Client: The target is a bacterial DUF3168 domain-containing protein: MIDVTLNIANQLAEIVPDAIIYREQQEQSFEEPSFYIYEIQSNSKDELMDYQMRSHLYCVVWFPDSSLDDPGVKEQCENMRQKLLDEFSFIDGLQVKVLNKEAKINENTLNLTFKIRYRVTKPQENNQLKELQTNGGLKNG

The starting nanobody, numbered sequentially along its chain, is: QLQLVESGGGLVQAGGSMRLSCAASRNIDLYLMGWHRQAPGKQRELVAKILGGLIFYADSVKGRFTISRDNTKNTVYLQMNSLKVEDTAVYYCAASSPLEDTTYWGQGTQVTVSS

The predicted pose of the binder on its target:
């Protein structure tokens, strides 16, 4: 199973070394500055042959360090927005482009939404047939 | 359109407790939900916010206030303990989403802490 969120987190960590990155899962307090990654929606579409196209709409939230005055939270968010628009363009672990990036700053927090798409192969009957054919008792049959 | 309705405010003695509720008109799973407050003559300030499992508190309320949410009831709560006179304010519930350009606000509920 592909862990899309982990691959996004790894890519962010390459762009922002030492980043603190949270994902959904646990009620907990969090540190600033930090990222929070969550999925807004996903879907799958069957394609020809054995393929299935998967699409994910994600949000990456960045919380600035609200204890700092230089730069303040607004400038921090503007700087991070530019950095992500410039550098967050490809996810190495998935080998896919980051599509439809939109960055919004609201409530002194940066929100980046984006889409990724990738193709997977579905389990197939011919894999099962190959196993049967290669088993010792069935090879001569 | 998302509607937010706060309840639970009122008059309380210092050292007391109070629980605020914010009922949303629809599902809030993907919203950043928060409580803000505005004392007379002051700017509105963040008190607490919750997104998914992540919770943030302003320093002035850490250890005394607890935010929580019940997504099956579309409701966010603020449990306020060890109340101080400086906690006196109108408390507002807020919701924002990365897919929308606006923040939704409730009407506010007055909390008054008397010494």
């Amino acid at each position: 199973m592909i862990d899309v969120t982990l691959n996004i987190a790894n890519q962010l960590a390459e762009i922002v070394p030492d980043a603190i990155i949270y994902r959904e899962q646990q009620e907990q307090s969090f540190e600033e500055p930090s990222f929070y990654i969550y999925e807004i929606q996903s879907n799958s579409k069957d394609e020809l042959m054995d393929y299935q196209m998967r699409s994910h709409l994600y949000c990456v939230v960045w919380f600035p360090d609200s204890s700092l005055d230089d730069p303040g939270v607004k400038e921090q968010c503007e700087n991070m927005r530019q950095k992500l628009l410039d550098e967050f363009s490809f996810i190495d672990g998935l080998q896919v482009k980051v599509l439809n990036k939109e960055a919004k700053i609201n409530e002194n927090t940066l929100n980046l939404t984006f889409k990724i798409r990738y193709r997977v192969t579905k389990p197939q009957e011919n894999n099962q047939l190959k196993e049967l054919q290669t088993n010792g008792g069935l090879k001569n049959g | 359109q998302l509607q937010l309705v706060e309840s639970g405010g009122g008059l309380v003695q210092a050292g007391g407790s109070m629980r605020l509720s914010c009922a949303a008109s629809r599902n809030i799973d993907l919203y950043l939900m928060g409580w803000h407050r505005q004392a007379p003559g002051k700017q509105r300030e963040l008190v607490a916010k919750i997104l998914g499992g992540l919770i943030f508190y302003a320093d002035s309320v850490k250890g005394r206030f607890t935010i929580s949410r019940d997504n099956t009831k579309n409701t966010v709560y603020l449990q306020m303990n060890s109340l101080k006179v400086e906690d006196t304010a109108v408390y507002y519930c807020a919701a924002s989403s990365p897919l929308e350009d606006t923040t939704y606000w409730g009407q506010g509920t007055q909390v008054t802490v008397s010494s």

Consultant: All structures and binding changes here are computational predictions, unconfirmed by measurement.

Client: In the first trial, does the binder bind the target better with P98S?

Consultant: No, it is predicted to bind worse. Binder Pro98 rests against the target's strand residues Cys59, Asn111 and Thr113. The serine variant cannot be placed reliably, so a loss of packing or loop rigidity is only an inference.

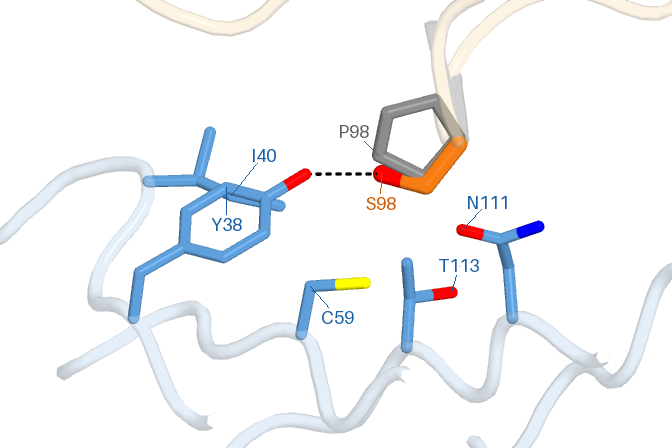
P98S near target Cys59, Asn111 and Thr113, with the old side chain gray, the new one orange and target residues blue. In every panel, a dashed line is a polar contact in that particular model; the text counts only contacts that most of the models share.

Client: Does L54G reduce the binder's affinity?

Consultant: Yes, it reduces predicted affinity. Binder Leu54, in CDR2, nestles among target Tyr22, Phe30, Tyr36 and Phe63. No dependable structure emerges with glycine, which presumably leaves that aromatic cluster unfilled.

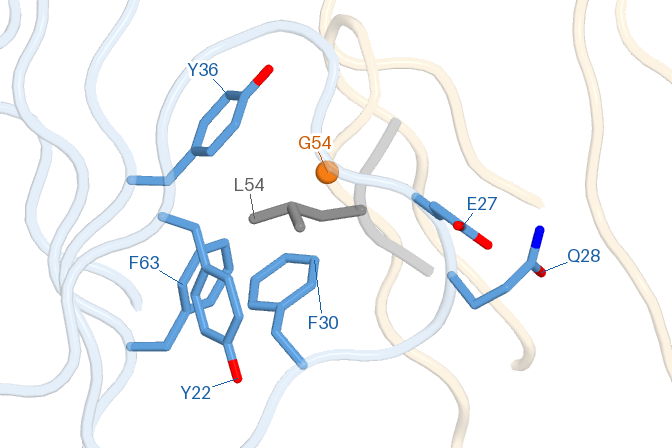
L54G beside target Tyr22, Phe30, Tyr36 and Phe63.

Client: Imagine the parent sequence, the best design so far, with only G52K and T103Q added. How would affinity compare?

Consultant: Predicted affinity is higher, and both mutations carry forward. Binder Gly52 only grazes target Tyr36, whereas lysine lies along Tyr36 and Tyr38 and forms a salt bridge with target Glu24. Binder position 103 shifts its hydrogen bond from target Asn106 to Glu107. This trial cannot divide the credit.

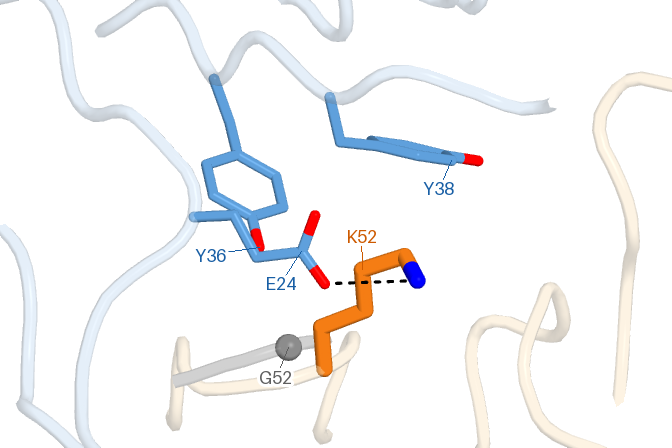
G52K with target Glu24, Tyr36 and Tyr38.

Client: Is L99F predicted to improve on that new parent sequence?

Consultant: Yes, it is an improvement and is kept. In CDR3, leucine contacts target Ile40, while phenylalanine also reaches Thr113, probably covering the strands better. Elsewhere, binder Leu32 meets target Thr109, and binder Lys49 pairs with target Glu32. Binder Pro98 gives up contacts with target Cys59 and Lys104, and binder Gln103 loses its hydrogen bond.

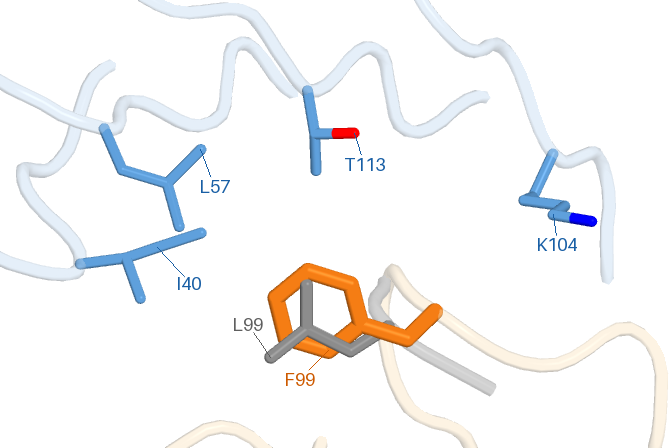
L99F near target Ile40 and Thr113.

Client: Does the binder bind better with D101S and T102P?

Consultant: No, modelled binding is worse. Binder position 101 loses its salt bridge to target Lys104, and position 102 its backbone hydrogen bond to target Asn106. Serine has no charge and proline no backbone NH, so either could be responsible.

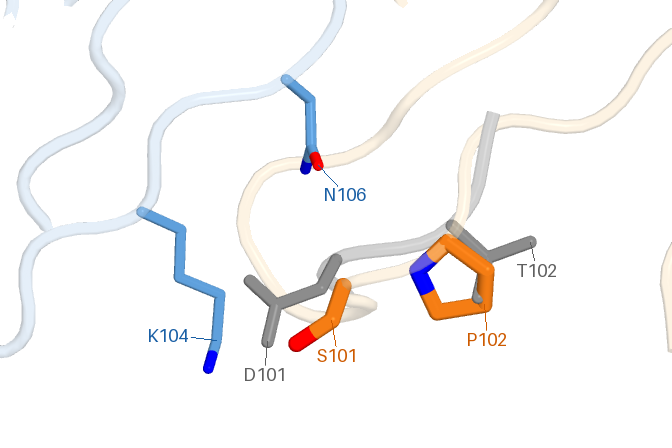
D101S and T102P beside target Lys104 and Asn106.

Client: Does P98Y reduce affinity?

Consultant: Yes, computed affinity falls. In this parent sequence, binder Pro98 leans on target Asn111. Tyrosine adds target Ile40, Cys59 and Thr113, but binder Phe99 loses Ile40 and Thr113, and binder Leu30 loses target Tyr38. The new ring seems to compete with its neighbors for the same surface.

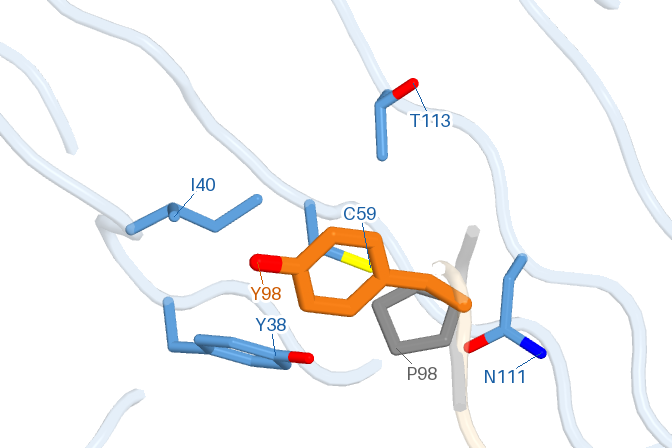
P98Y among target Ile40, Cys59, Asn111 and Thr113.

Client: Suppose only F99L and E100Y are changed. How would affinity compare?

Consultant: It is predicted to be far lower. Binder Phe99's packing against target Ile40 and Thr113 gives way to glancing contacts, and position 100 merely brushes target Lys104 and Asn106 before and after. Binder Asp101 also loses its salt bridge. The missing ring may matter, but neither mutation is isolated here.

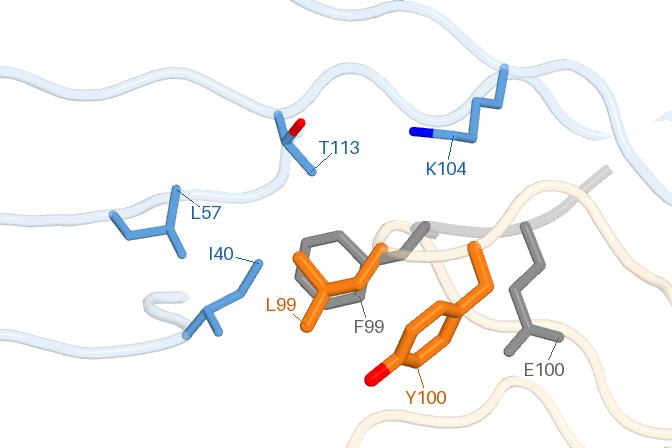
F99L and E100Y with target Ile40, Lys104 and Thr113.

Client: Is the variant with K52L and Q103T a predicted improvement?

Consultant: No, a step backward. Binder Leu52 still lies against target Tyr36 and Tyr38 but cannot form lysine's salt bridge with Glu24. Binder Thr103 and His36 both gain hydrogen bonds to target Glu107. The lost charge is a plausible cause, though the mutations come together.

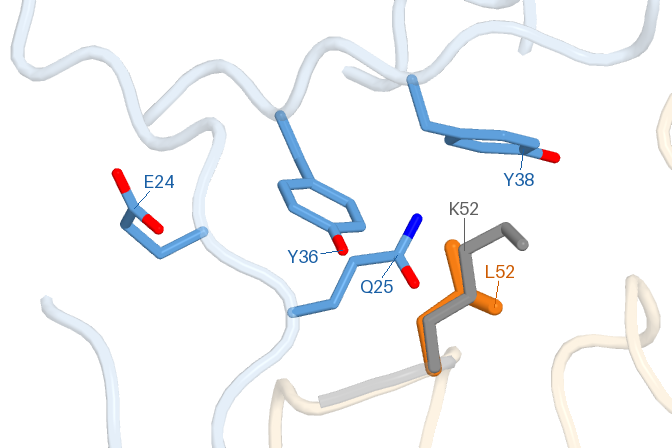
K52L near target Glu24, Tyr36 and Tyr38.

Client: Does the binder bind better with P98D?

Consultant: No, predicted binding is much worse. Proline touches target Asn111, while the aspartate variant has no trustworthy placement, so contacts cannot explain the result. Burying a charge there may be costly.

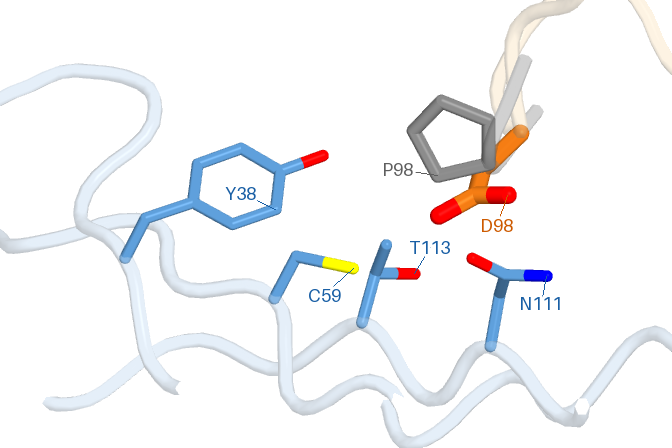
P98D beside target Tyr38, Cys59, Asn111 and Thr113.

Client: Does I55T reduce affinity?

Consultant: No, it raises predicted affinity and joins the parent sequence. Binder position 55 keeps its backbone hydrogen bonds to target Gln28 and Phe30 but stops touching Glu27, while binder His36 meets target Glu107. A smaller, polar side chain may suit this polar loop, although the contacts offer no clear explanation.

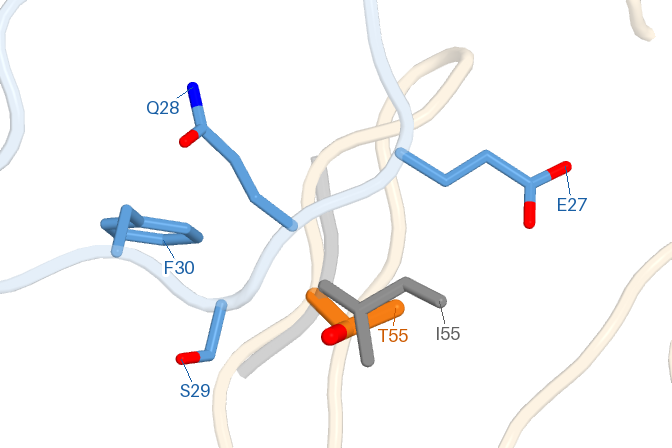
I55T alongside target Glu27, Gln28, Ser29 and Phe30.

Client: Imagine a version differing only by K49H. How would its affinity compare?

Consultant: Expected affinity is far lower. Binder Lys49 forms a salt bridge with target Glu32 and presses against Phe63. Histidine only skims target Phe63, Glu107 and Thr109. Being shorter and mostly neutral, it probably replaces neither lysine's reach nor its charge.

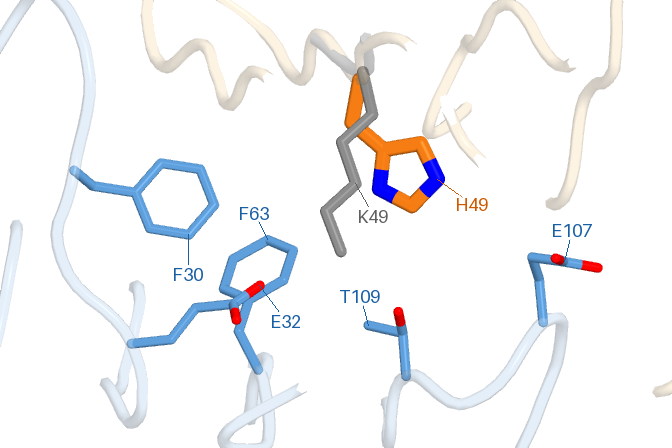
K49H with target Glu32, Phe63, Glu107 and Thr109.

Client: Is D101E predicted to improve on the parent sequence?

Consultant: Yes, and it carries forward. Binder Asp101 pairs with target Lys104. Glutamate stays against Lys104, but forms its salt bridge with Arg81 on a target helix and hydrogen bonds to the backbone of target Ile105. Binder Thr102 also gains a backbone hydrogen bond to target Asn106. The extra methylene apparently brings new partners within reach of the same charge.

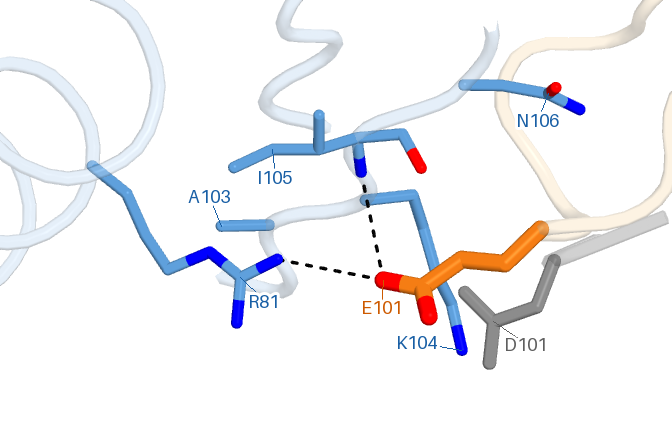
D101E near target Arg81, Lys104, Ile105 and Asn106.

Client: Does the binder bind better with F99D?

Consultant: No, far worse in the prediction. Binder position 99 trades its packing against target Ile40 and Thr113 for a backbone hydrogen bond to Lys104. Binder Glu101 also loses its links to target Arg81 and Ile105, suggesting that the ring helps position the loop.

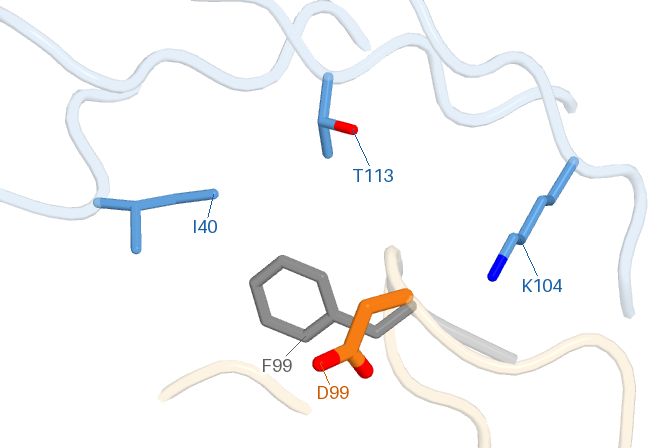
F99D beside target Ile40, Lys104 and Thr113.

Client: Does P98K reduce affinity?

Consultant: Yes, computed affinity drops sharply. Proline sits against target Asn111, but the lysine complex is too uncertain to interpret. With serine, tyrosine and aspartate also losing, proline's compact shape and constrained backbone are probably what count.

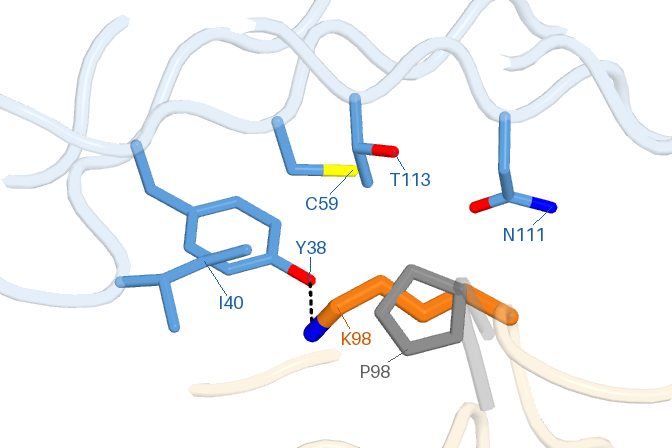
P98K among target Ile40, Cys59, Asn111 and Thr113.

Client: Picture the parent sequence with just T55I and Q103E. How would affinity compare?

Consultant: It is predicted to be lower. Binder Ile55 keeps the backbone bonds and touches target Glu27 again, undoing an earlier favorable mutation. Binder Glu103 gains a hydrogen bond to target Glu107's backbone but brings two negative charges together. Both mutations may contribute.

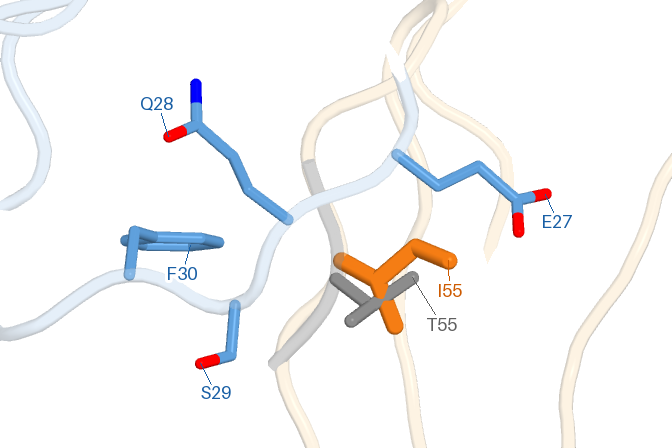
T55I alongside target Glu27, Gln28, Ser29 and Phe30.

Client: Is K52S a predicted improvement?

Consultant: No, a large step backward. Binder Ser52 touches and hydrogen bonds to target Tyr36, but loses lysine's contact with Tyr38 and its salt bridge to Glu24. This position appears to need both length and positive charge.

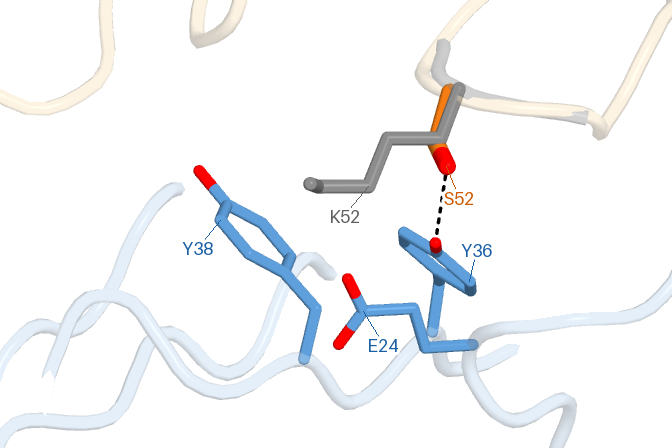
K52S with target Glu24, Tyr36 and Tyr38.

Client: Does the binder bind better with F99H and E100W?

Consultant: No, modelled binding is far worse. Binder His99 keeps contact with target Ile40 but loses Thr113, and binder Trp100, like the glutamate before it, hardly meets target Lys104 and Asn106. Binder Glu101 loses its bonds to target Arg81 and Ile105. Either the more polar ring or its bulky neighbor could unsettle the loop.

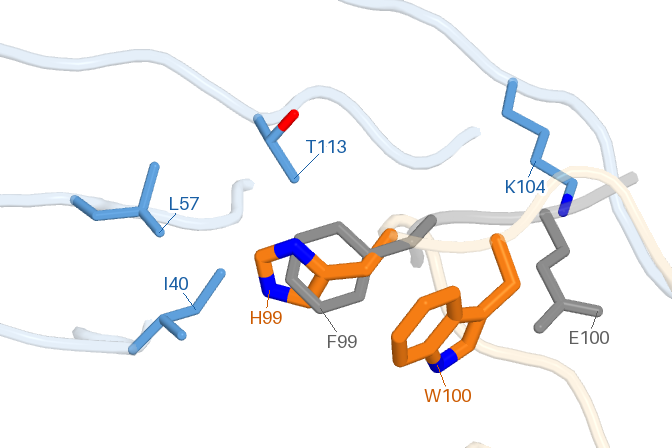
F99H and E100W near target Ile40, Lys104 and Thr113.

Client: Which design is best overall?

Consultant: The one carrying G52K, I55T, L99F, D101E and T103Q. It has a confidently modelled interface and is predicted to bind far better than the start: QLQLVESGGGLVQAGGSMRLSCAASRNIDLYLMGWHRQAPGKQRELVAKILKGLTFYADSVKGRFTISRDNTKNTVYLQMNSLKVEDTAVYYCAASSPFEETQYWGQGTQVTVSS

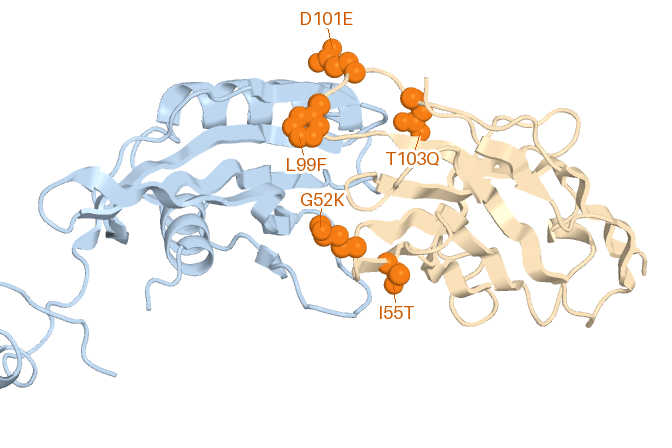
The final complex, with the target pale blue, the binder pale orange and side chains that differ from the start as orange spheres.

Client: What does this target want from a binder?

Consultant: In CDR2, the predictions favor long, positive side chains at 49 and 52, where lysines pair with target Glu32 and Glu24 while lying against aromatic rings. They also favor hydrophobic Leu54 in the target's aromatic cluster, and threonine over isoleucine at 55, where the two backbones pair.

In CDR3, they favor proline at 98, phenylalanine at 99 over target Ile40 and Thr113, and glutamate at 101 reaching target Arg81. Neutral binder Gln103 sits beside target Glu107, though its own contribution is never isolated.

They disfavor replacing binder Pro98, stripping the side chain from 54, shortening or neutralizing either lysine, and putting a negative charge at 99. Extra contacts appear to be a poor trade when they displace a neighbor's packing.